Client: Here are the two chains, the target first.
Target, a WYL domain-containing protein from Enterococcaceae, perhaps one domain of it: MYELFRFMYAGKEVTFTFRFWGIIEAALDKLPNGKVIKRYEDDSVIIEATAYDTGVIMWLLSQGKNVQVLSPPYFVEKIKLEIESMQKRYTT
Starting design, an 87-residue minibinder: NNVTREEVEELLRQLEEVIRQIKEIYEDGKRRGKPIPEPLKHAYEAQVGQGEWYLNALREDPDIYDPAKDALKRLREFRDALREYLA

Folding the sequences together gives this model.
């Protein structure tokens, strides 16, 4: 198994970026390899992290409106579809 | 922040070039009928997508120079691995 397999089979891990309006220390405790890459005047930040894809989506959803996933596009789409499905549960 | 304008412009060029190279290698492999298993397709989409995010982010904010440089290193590692696999 060679270098490419690290990218294919590092498992279901994803390296992603998200904007976060919540408590930064809580995010960094949850995502131990997370790092703040940008800070905004409203105290929000962008964090880059690597985590197990399915598990981290559960945490991201738990943060509600305090999270916006920014990259990569497939991961953005994945969380968008979940949010759309949740919204449909409430549509009348 | 001792990063010069010239350093940022060079990193932008390097990000653009590595992303272009990754796309060229991938599309050439497809044209040559090389096998593209689904995990490779996902890795390609993730690497290019994140690379393009950093490229655009660096254009807007030079203060992400160091994280963007780390992204360049990962992209180059992926490019080299992809080239070897699709050779």
């Amino acid at each position: 198994m060679y270098e490419l397999f690290r990218f294919m089979y590092a498992g279901k891990e994803v390296t992603f970026t998200f904007r976060f309006w919540g408590i930064i220390e809580a995010a960094l405790d949850k995502l131990p390899n997370g790092k703040v890459i940008k800070r905004y005047e409203d105290d929000s930040v962008i964090i880059e992290a690597t985590a197990y894809d399915t598990g981290v989506i559960m945490w991201l959803l738990s943060q509600g409106k305090n999270v916006q996933v920014l990259s990569p596009p497939y991961f953005v789409e994945k969380i968008k579809l979940e949010i759309e499905s949740m919204q449909k549960r409430y549509t009348t | 922040n001792n990063v010069t304008r010239e350093e940022v412009e060079e990193l932008l060029r390097q990000l653009e070039e590595v992303i272009r190279q990754i796309k060229e290698i991938y599309e050439d492999g497809k044209r040559r009928g090389k096998p593209i298993p689904e995990p490779l397709k996902h890795a390609y989409e993730a690497q290019v997508g994140q690379g393009e995010w950093y490229l655009n982010a660096l254009r807007e904010d030079p203060d992400i120079y160091d994280p963007a440089k780390d992204a360049l290193k990962r992209l180059r590692e992926f490019r080299d691995a992809l080239r070897e696999y699709l050779a």
Which part of the target does the binder sit on?

Consultant: It lays two helices across a mixed surface. Binder helix 2 runs from the target's helical residues L4, F7, M8 and Y74 to its strands, where W53 covers T17, I37, I46, L70 and S71, and Y54 reaches I37 and E48. Binder helix 3 places F78, A81 and Y85 near L4, while E77 pairs with the target's R6. In between, the binder's D61 pairs with K38. So the site offers greasy patches ringed by charges. Keep in mind that the structures and the binding outcomes alike are computed, not measured, and any of them may be mistaken.

Client: Start with I64F. I64 is on binder helix 3 and rests against the target's K38. Is this mutant an improvement over the working design?

Consultant: Yes, a plain improvement by prediction, so F64 is carried forward. F64 still meets K38 and now also reaches I37 and I46 on the strands. The binder's D63 gains a salt bridge with K38 too. The likely reason is size: phenylalanine offers more nonpolar surface to the two isoleucines.

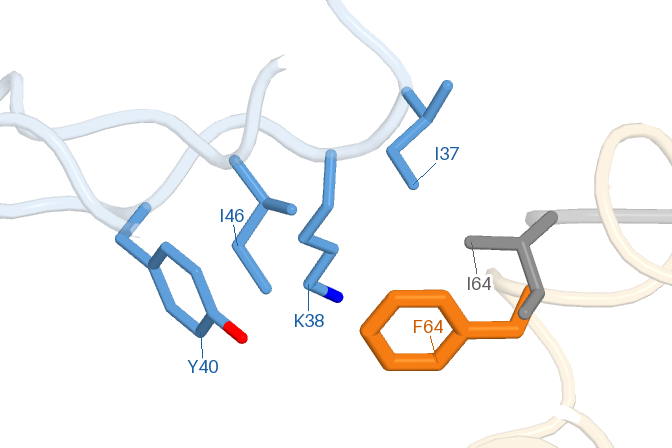
Close-up of I64F, with the old side chain in gray, the new one in orange and the target's I37, K38, Y40 and I46 in blue. Only one of the repeated predictions is pictured each time, with dashes for its possible hydrogen bonds; the text follows the consensus of the predictions, so the two can differ.

Client: Next, Q50H on helix 2. Q50 makes only glancing contact with T15, F16, S71, P72 and P73. Does the mutation leave binding unchanged?

Consultant: Yes, roughly unchanged in the model, so the working design keeps Q50. H50 does settle against T15 and F16 and hydrogen-bonds to S71, but the binder's Y54 loses its contact with T17. Perhaps the gain and the loss offset each other.

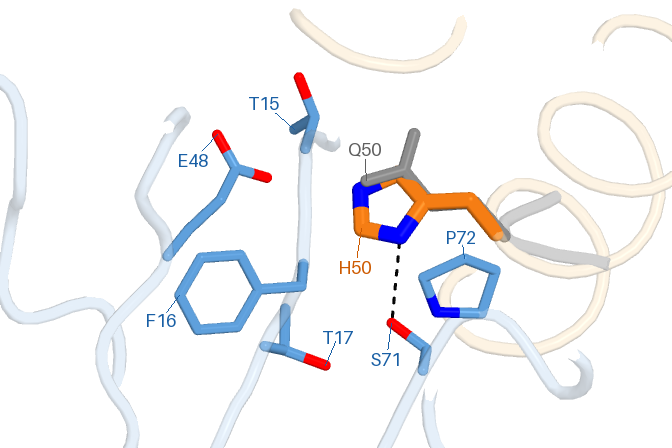
Close-up of Q50H beside the target's T15, F16, T17, E48, S71 and P72.

Client: Now W53S. W53, on helix 2, covers T17, I37, I46, L70 and S71. Is serine here a gain-of-affinity substitution?

Consultant: No, it is predicted to reduce affinity, and by a large margin. The working design keeps W53. The model no longer places this mutant on the target with any confidence, so there are no new contacts to read. A plausible reason is that serine, small and polar, cannot replace the broad nonpolar surface of tryptophan.

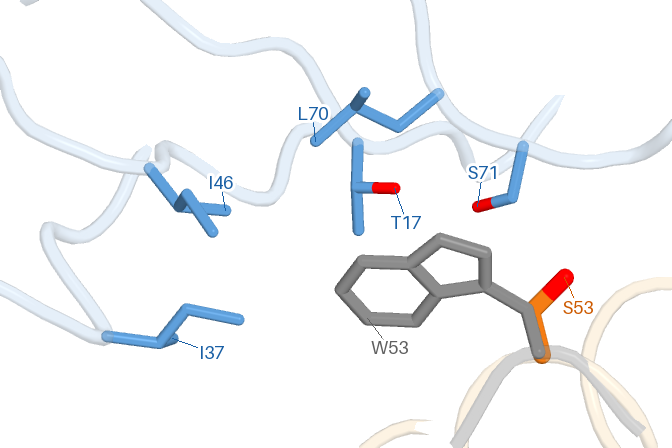
Close-up of W53S beside the target's T17, I37, I46, L70 and S71.

Client: What about Q47M, also on helix 2? Q47 lies against the target's F7. Does methionine favour or disfavour binding?

Consultant: Neither, according to the prediction; the mutant is about level with the working design, which stays as it is. M47 keeps the contact with F7, while Y54 loses its touch on T17. Both side chains are long and flexible enough to lie along an aromatic ring, which may be why the swap matters so little here.

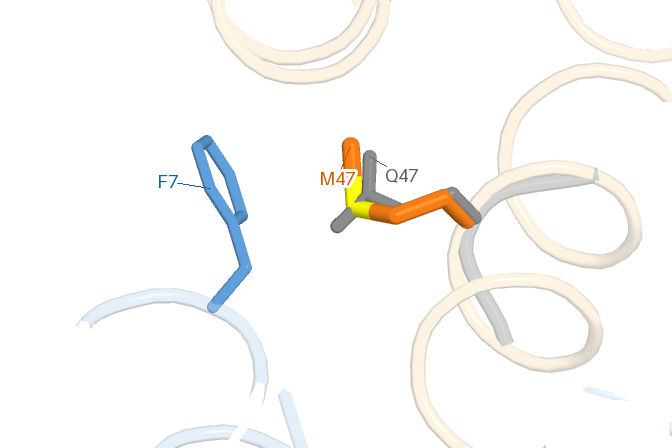
Close-up of Q47M beside the target's F7.

Client: Y54R, then. Y54 on helix 2 touches T17 and I37 and hydrogen-bonds to E48. Arginine could in principle pair with that glutamate. Is the mutant an improvement?

Consultant: No, it is a large step backward in the predictions, and Y54 stays. Again the model gives no trustworthy placement, so whether R54 ever meets E48 can't be said. The opposite charge evidently doesn't make up for what is lost, probably because arginine lacks tyrosine's aromatic ring beside I37.

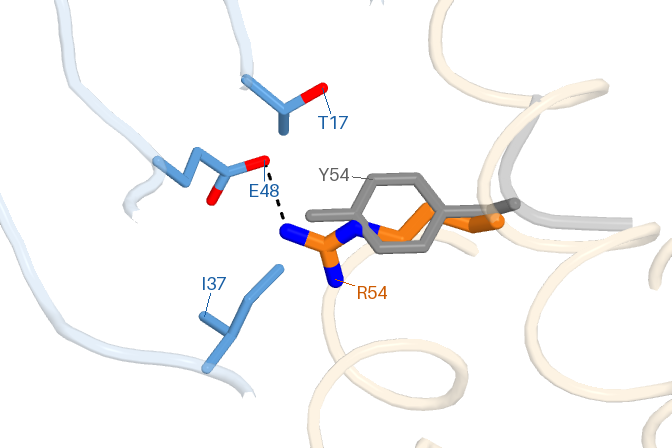
Close-up of Y54R beside the target's T17, I37 and E48.

Client: Back to helix 3 with F64L. F64 now touches I37, K38 and I46. Does leucine leave binding unchanged?

Consultant: Yes, about unchanged as modelled, and the working design keeps F64. L64 holds on to I37 but lets go of K38 and I46. Around it, D61 leans on K38, D63 loses its salt bridge with that lysine, and Y54 loses T17. Leucine is still nonpolar, which may be enough to hold the position against I37.

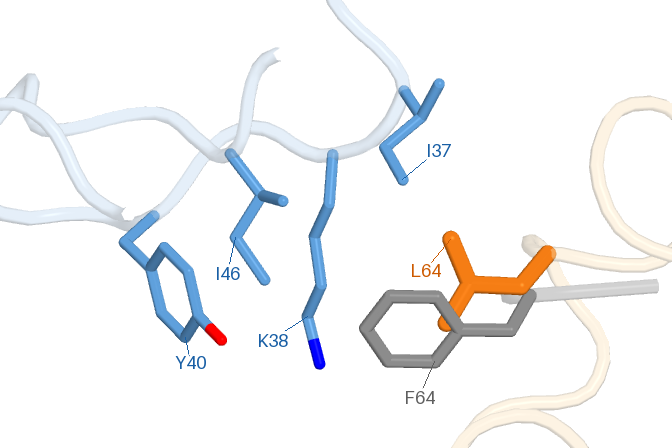
Close-up of F64L beside the target's I37, K38, Y40 and I46.

Client: A46N puts a polar side chain on helix 2, where A46 rests on the target's Y74. Is it a gain-of-affinity substitution?

Consultant: Yes, affinity improves greatly by prediction, and N46 joins the working design. The asparagine side chain hydrogen-bonds to the backbone of T15 and also touches V14. Nearby, the binder's E45 takes up the contact with Y74, Q50 hydrogen-bonds to S71, and Y54 leans on E48 while giving up T17. The likeliest reason is the new bond: alanine has no polar group to offer a strand's backbone, and asparagine does.

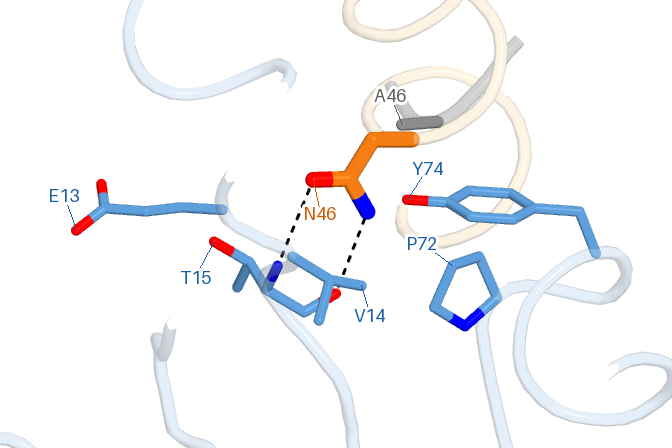
Close-up of A46N beside the target's E13, V14, T15, P72 and Y74.

Client: With N46 in place, try F64Y. F64 still touches I37, K38 and I46, and tyrosine adds only a hydroxyl. Does that favour or disfavour binding?

Consultant: It is expected to disfavour binding, plainly though not drastically, so F64 stays. Y64 keeps I37 and K38 but loses I46, and the binder's Y85 picks up M1. Losing I46 can't be the whole story, since leucine lost it as well and came out level. The added polar hydroxyl in a largely nonpolar spot is a likelier cause.

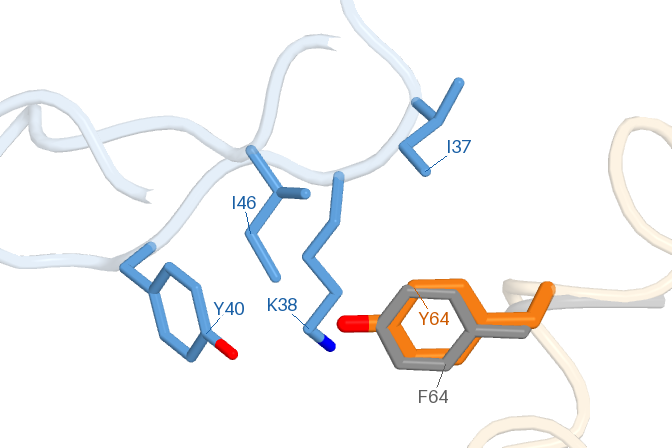
Close-up of F64Y beside the target's I37, K38, Y40 and I46.

Client: D61W is in the loop between the helices, where D61 forms a salt bridge with the target's K38. Is the tryptophan mutant an improvement?

Consultant: No, it is a large step backward in the modelled ranking, and D61 is kept. W61 still lies against K38, but the salt bridge is gone, since tryptophan carries no charge to pair with the lysine. Contacts farther away go too: H42 with G11, E45 with Y74, and N46 with the backbone of T15. E77 gains a touch on F7. The lost charge pair probably contributes, though how much of the drop it explains is unclear.

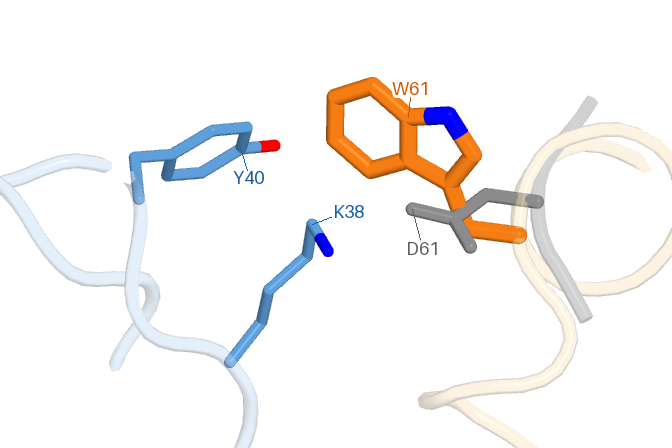
Close-up of D61W beside the target's K38 and Y40.

Client: Q47M again, but now in a working design that carries N46. Q47 still sits on F7. Does the mutation leave binding unchanged this time?

Consultant: No, predicted binding goes down, and far down, so Q47 stays. M47 touches F7 just as before. What changes is the neighbourhood: N46 loses its hydrogen bond to the T15 backbone, E45 loses Y74, and Q50 loses its bond to S71. Before A46N, the same mutation cost nothing noticeable. A fair inference is that methionine next door disturbs the polar contacts that came with N46.

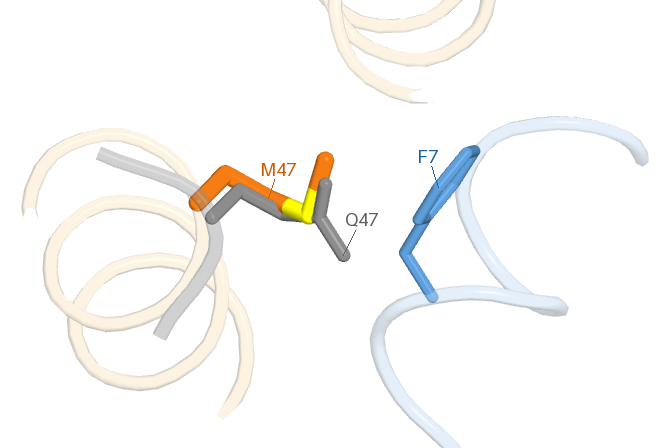
Close-up of Q47M, in the design carrying N46, beside the target's F7.

Client: Now the far end of helix 3. Y85 rests on the target's L4, and Y85A cuts it down to a methyl group. Is that a gain-of-affinity substitution?

Consultant: No, affinity is about unchanged in the prediction, and the working design keeps Y85. A85 still meets L4, small as it is. The bulk of the tyrosine seems to add little there.

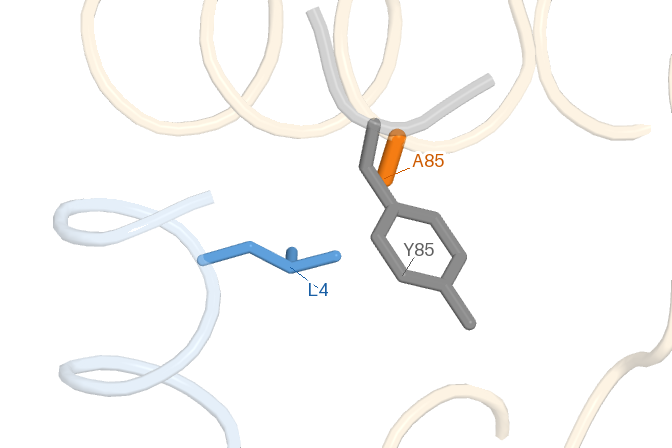
Close-up of Y85A beside the target's L4.

Client: One residue back is E84, which has no more than a faint contact with M1. E84K reverses its charge. Does it favour or disfavour binding?

Consultant: It does neither, as far as the model can tell, so E84 stays. K84 comes only loosely near the target's E3, and Y54 loses its packing against E48. A side chain this marginal to the interface has little to gain or lose, whatever its charge.

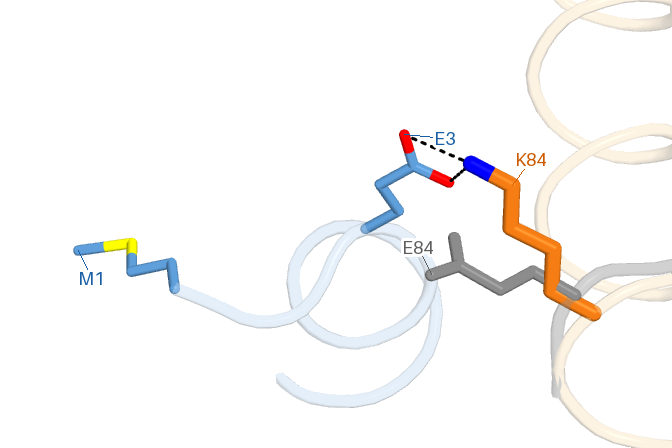
Close-up of E84K beside the target's M1 and E3.

Client: R74K keeps the charge. R74, on helix 3, forms a salt bridge with the target's E48 but also sits close to K35, another positive charge. Is the mutant an improvement?

Consultant: Yes, a plain improvement by prediction, and K74 is carried forward. The contacts don't explain it, however. K74 is still near K35, and the salt bridge with E48 is no longer seen. On paper that looks like a loss, so the gain is best taken as an observation without a reason.

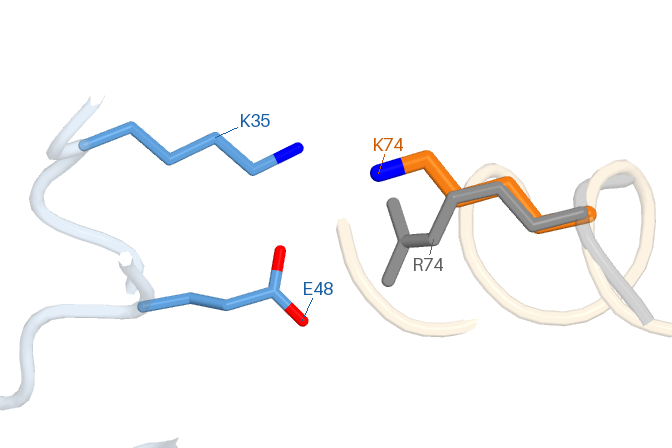
Close-up of R74K beside the target's K35 and E48.

Client: E77F replaces a charged residue on helix 3 with a greasy one. E77 holds a salt bridge with the target's R6. Does binding stay unchanged?

Consultant: Yes, it stays about the same in the model, and E77 remains. F77 gives up R6 and lies against E3 and F7 instead. K74 regains a salt bridge with E48, while Q47 loses F7. It looks like a trade of one kind of contact for another, charge pairing for nonpolar packing.

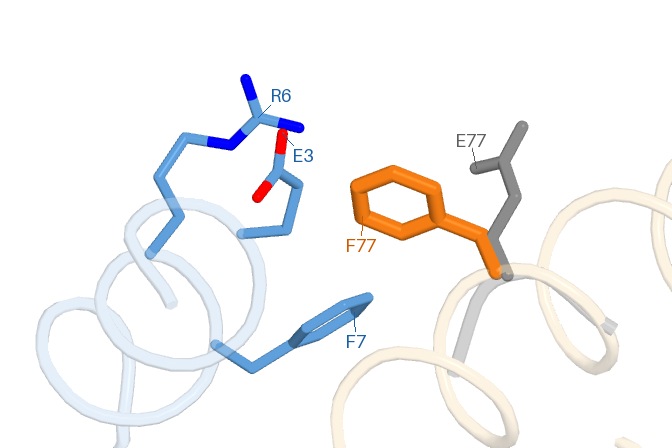
Close-up of E77F beside the target's E3, R6 and F7.

Client: Y54F is subtler than arginine was. Y54 touches I37 and E48 and hydrogen-bonds to E48; phenylalanine removes only the hydroxyl. Is it a gain-of-affinity substitution?

Consultant: No, it is predicted to reduce affinity by a large margin, so Y54 stays. F54 keeps its contacts with I37 and E48, yet the hydrogen bond to E48 is gone, because phenylalanine has no polar group to make it. That missing bond is the probable cause: the ring alone doesn't seem to be enough.

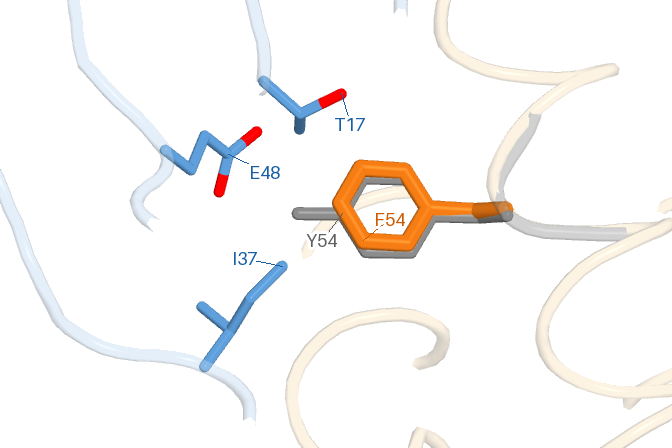
Close-up of Y54F beside the target's T17, I37 and E48.

Client: Take W53S once more, now that the working design has F64, N46 and K74. W53 covers the same T17, I37, I46, L70 and S71. Does serine favour or disfavour binding?

Consultant: It strongly disfavours binding in the prediction, and W53 is retained. As before, the model can't seat the mutant reliably, so no replacement contacts are available. The changes made elsewhere apparently can't compensate for a small polar residue at this spot.

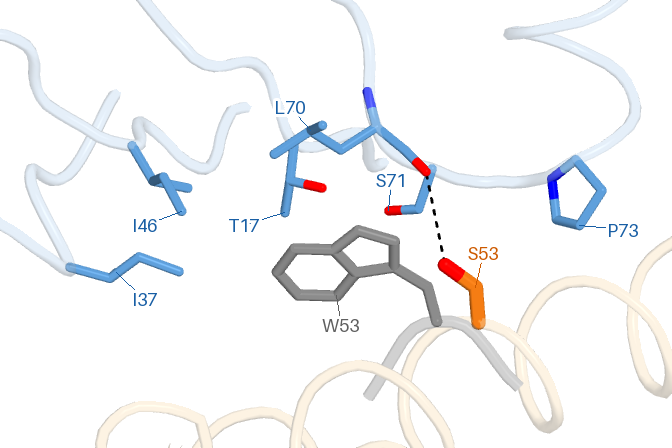
Close-up of W53S, in the design carrying F64, N46 and K74, beside the target's T17, I37, I46, L70, S71 and P73.

Client: Perhaps a nonpolar replacement does better. W53I swaps that same broad tryptophan contact for a branched aliphatic side chain. Is this mutant an improvement?

Consultant: No, it is another large step backward as computed, and W53 stays. The placement is again too uncertain to read contacts from. Isoleucine is nonpolar, so greasiness alone appears insufficient; it is also much smaller than tryptophan and has no aromatic ring.

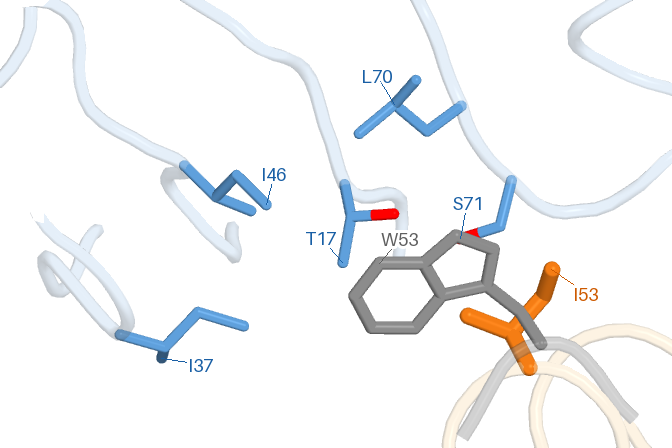
Close-up of W53I beside the target's T17, I37, I46, L70 and S71.

Client: N46A undoes an earlier mutation. N46 hydrogen-bonds to the backbone of T15. Does going back to alanine leave binding unchanged?

Consultant: No, predicted binding drops sharply, so N46 is kept. A46 has only faint contact with P72 and Y74, E45 lets go of Y74, and Q50 no longer rests on T15. This mirrors the large gain when asparagine came in, and it supports the same inference: the bond to the strand's backbone is worth a good deal.

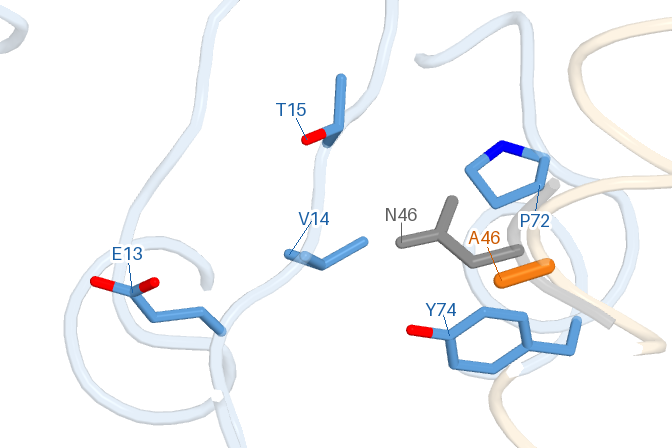
Close-up of N46A beside the target's E13, V14, T15, P72 and Y74.

Client: And W53H, which keeps an aromatic ring over T17, I37, I46, L70 and S71, though a smaller and more polar one. Is it a gain-of-affinity substitution?

Consultant: No, it too is predicted to reduce affinity by a large margin, and the working design keeps W53. The model finds no dependable placement for it. Histidine is aromatic, but probably too small and too polar to cover this patch as tryptophan does.

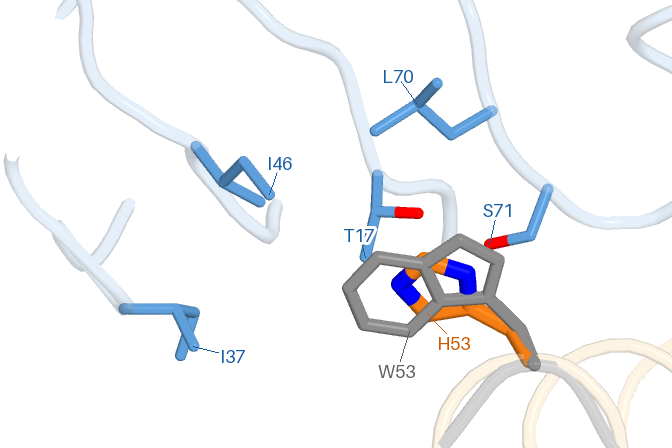
Close-up of W53H beside the target's T17, I37, I46, L70 and S71.

Client: So where does the working design end up?

Consultant: The overall best is the starting design with I64F + A46N + R74K, and it is predicted to bind far better than the start.
Final design: NNVTREEVEELLRQLEEVIRQIKEIYEDGKRRGKPIPEPLKHAYENQVGQGEWYLNALREDPDFYDPAKDALKKLREFRDALREYLA

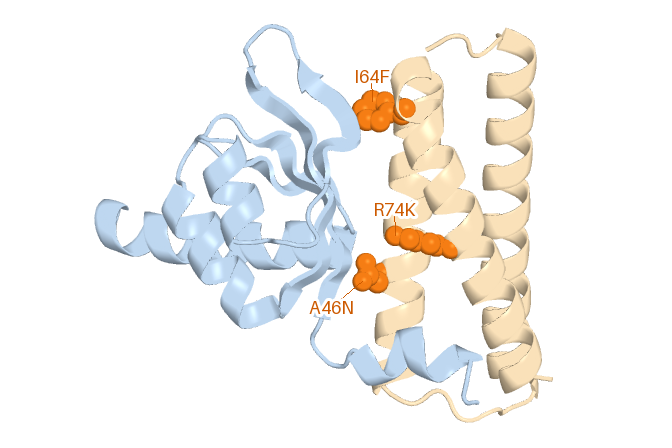
The whole final complex, with the target in pale blue, the binder in pale orange and the side chains that differ from the start as orange spheres.

Client: What does this target want from a binder, then?

Consultant: The predictions favor a large aromatic anchor over the strand patch of T17, I37, I46, L70 and S71. Tryptophan at 53 fills that role, and serine, isoleucine and histidine all fail badly there. Beside it, position 54 needs a ring and a hydroxyl together, to meet I37 and hydrogen-bond to E48. Phenylalanine supplies only the ring, arginine supplies neither, and both fall far behind.

Position 46 wants a side chain that can hydrogen-bond to the backbone of T15. Asparagine does this, and alanine is much worse in either direction of the swap. Its neighbour at 47 should then stay glutamine, since methionine is harmless beside A46 but costly beside N46.

Position 64 wants a nonpolar side chain against I37. Phenylalanine beats isoleucine, leucine is about level with it, and tyrosine is worse. At 61, keep a negative charge for K38; tryptophan, the only alternative tried, does badly. At 74, lysine is favored over arginine, for reasons the contacts don't show.

Other positions are forgiving. Glutamate or phenylalanine serves at 77, and changes at 84 and 85 hardly register. Histidine at 50 is also tolerated, though it was tried only before N46 arrived, and the case of Q47 shows that such verdicts can shift with the surroundings.

What to avoid is shrinking the tryptophan, removing the tyrosine's hydroxyl, adding a polar group at 64, or giving up the bond to T15. The contacts of L40, A43, F78 and A81 with the target's first helix look sensible, but no mutation tests them, so their importance remains open.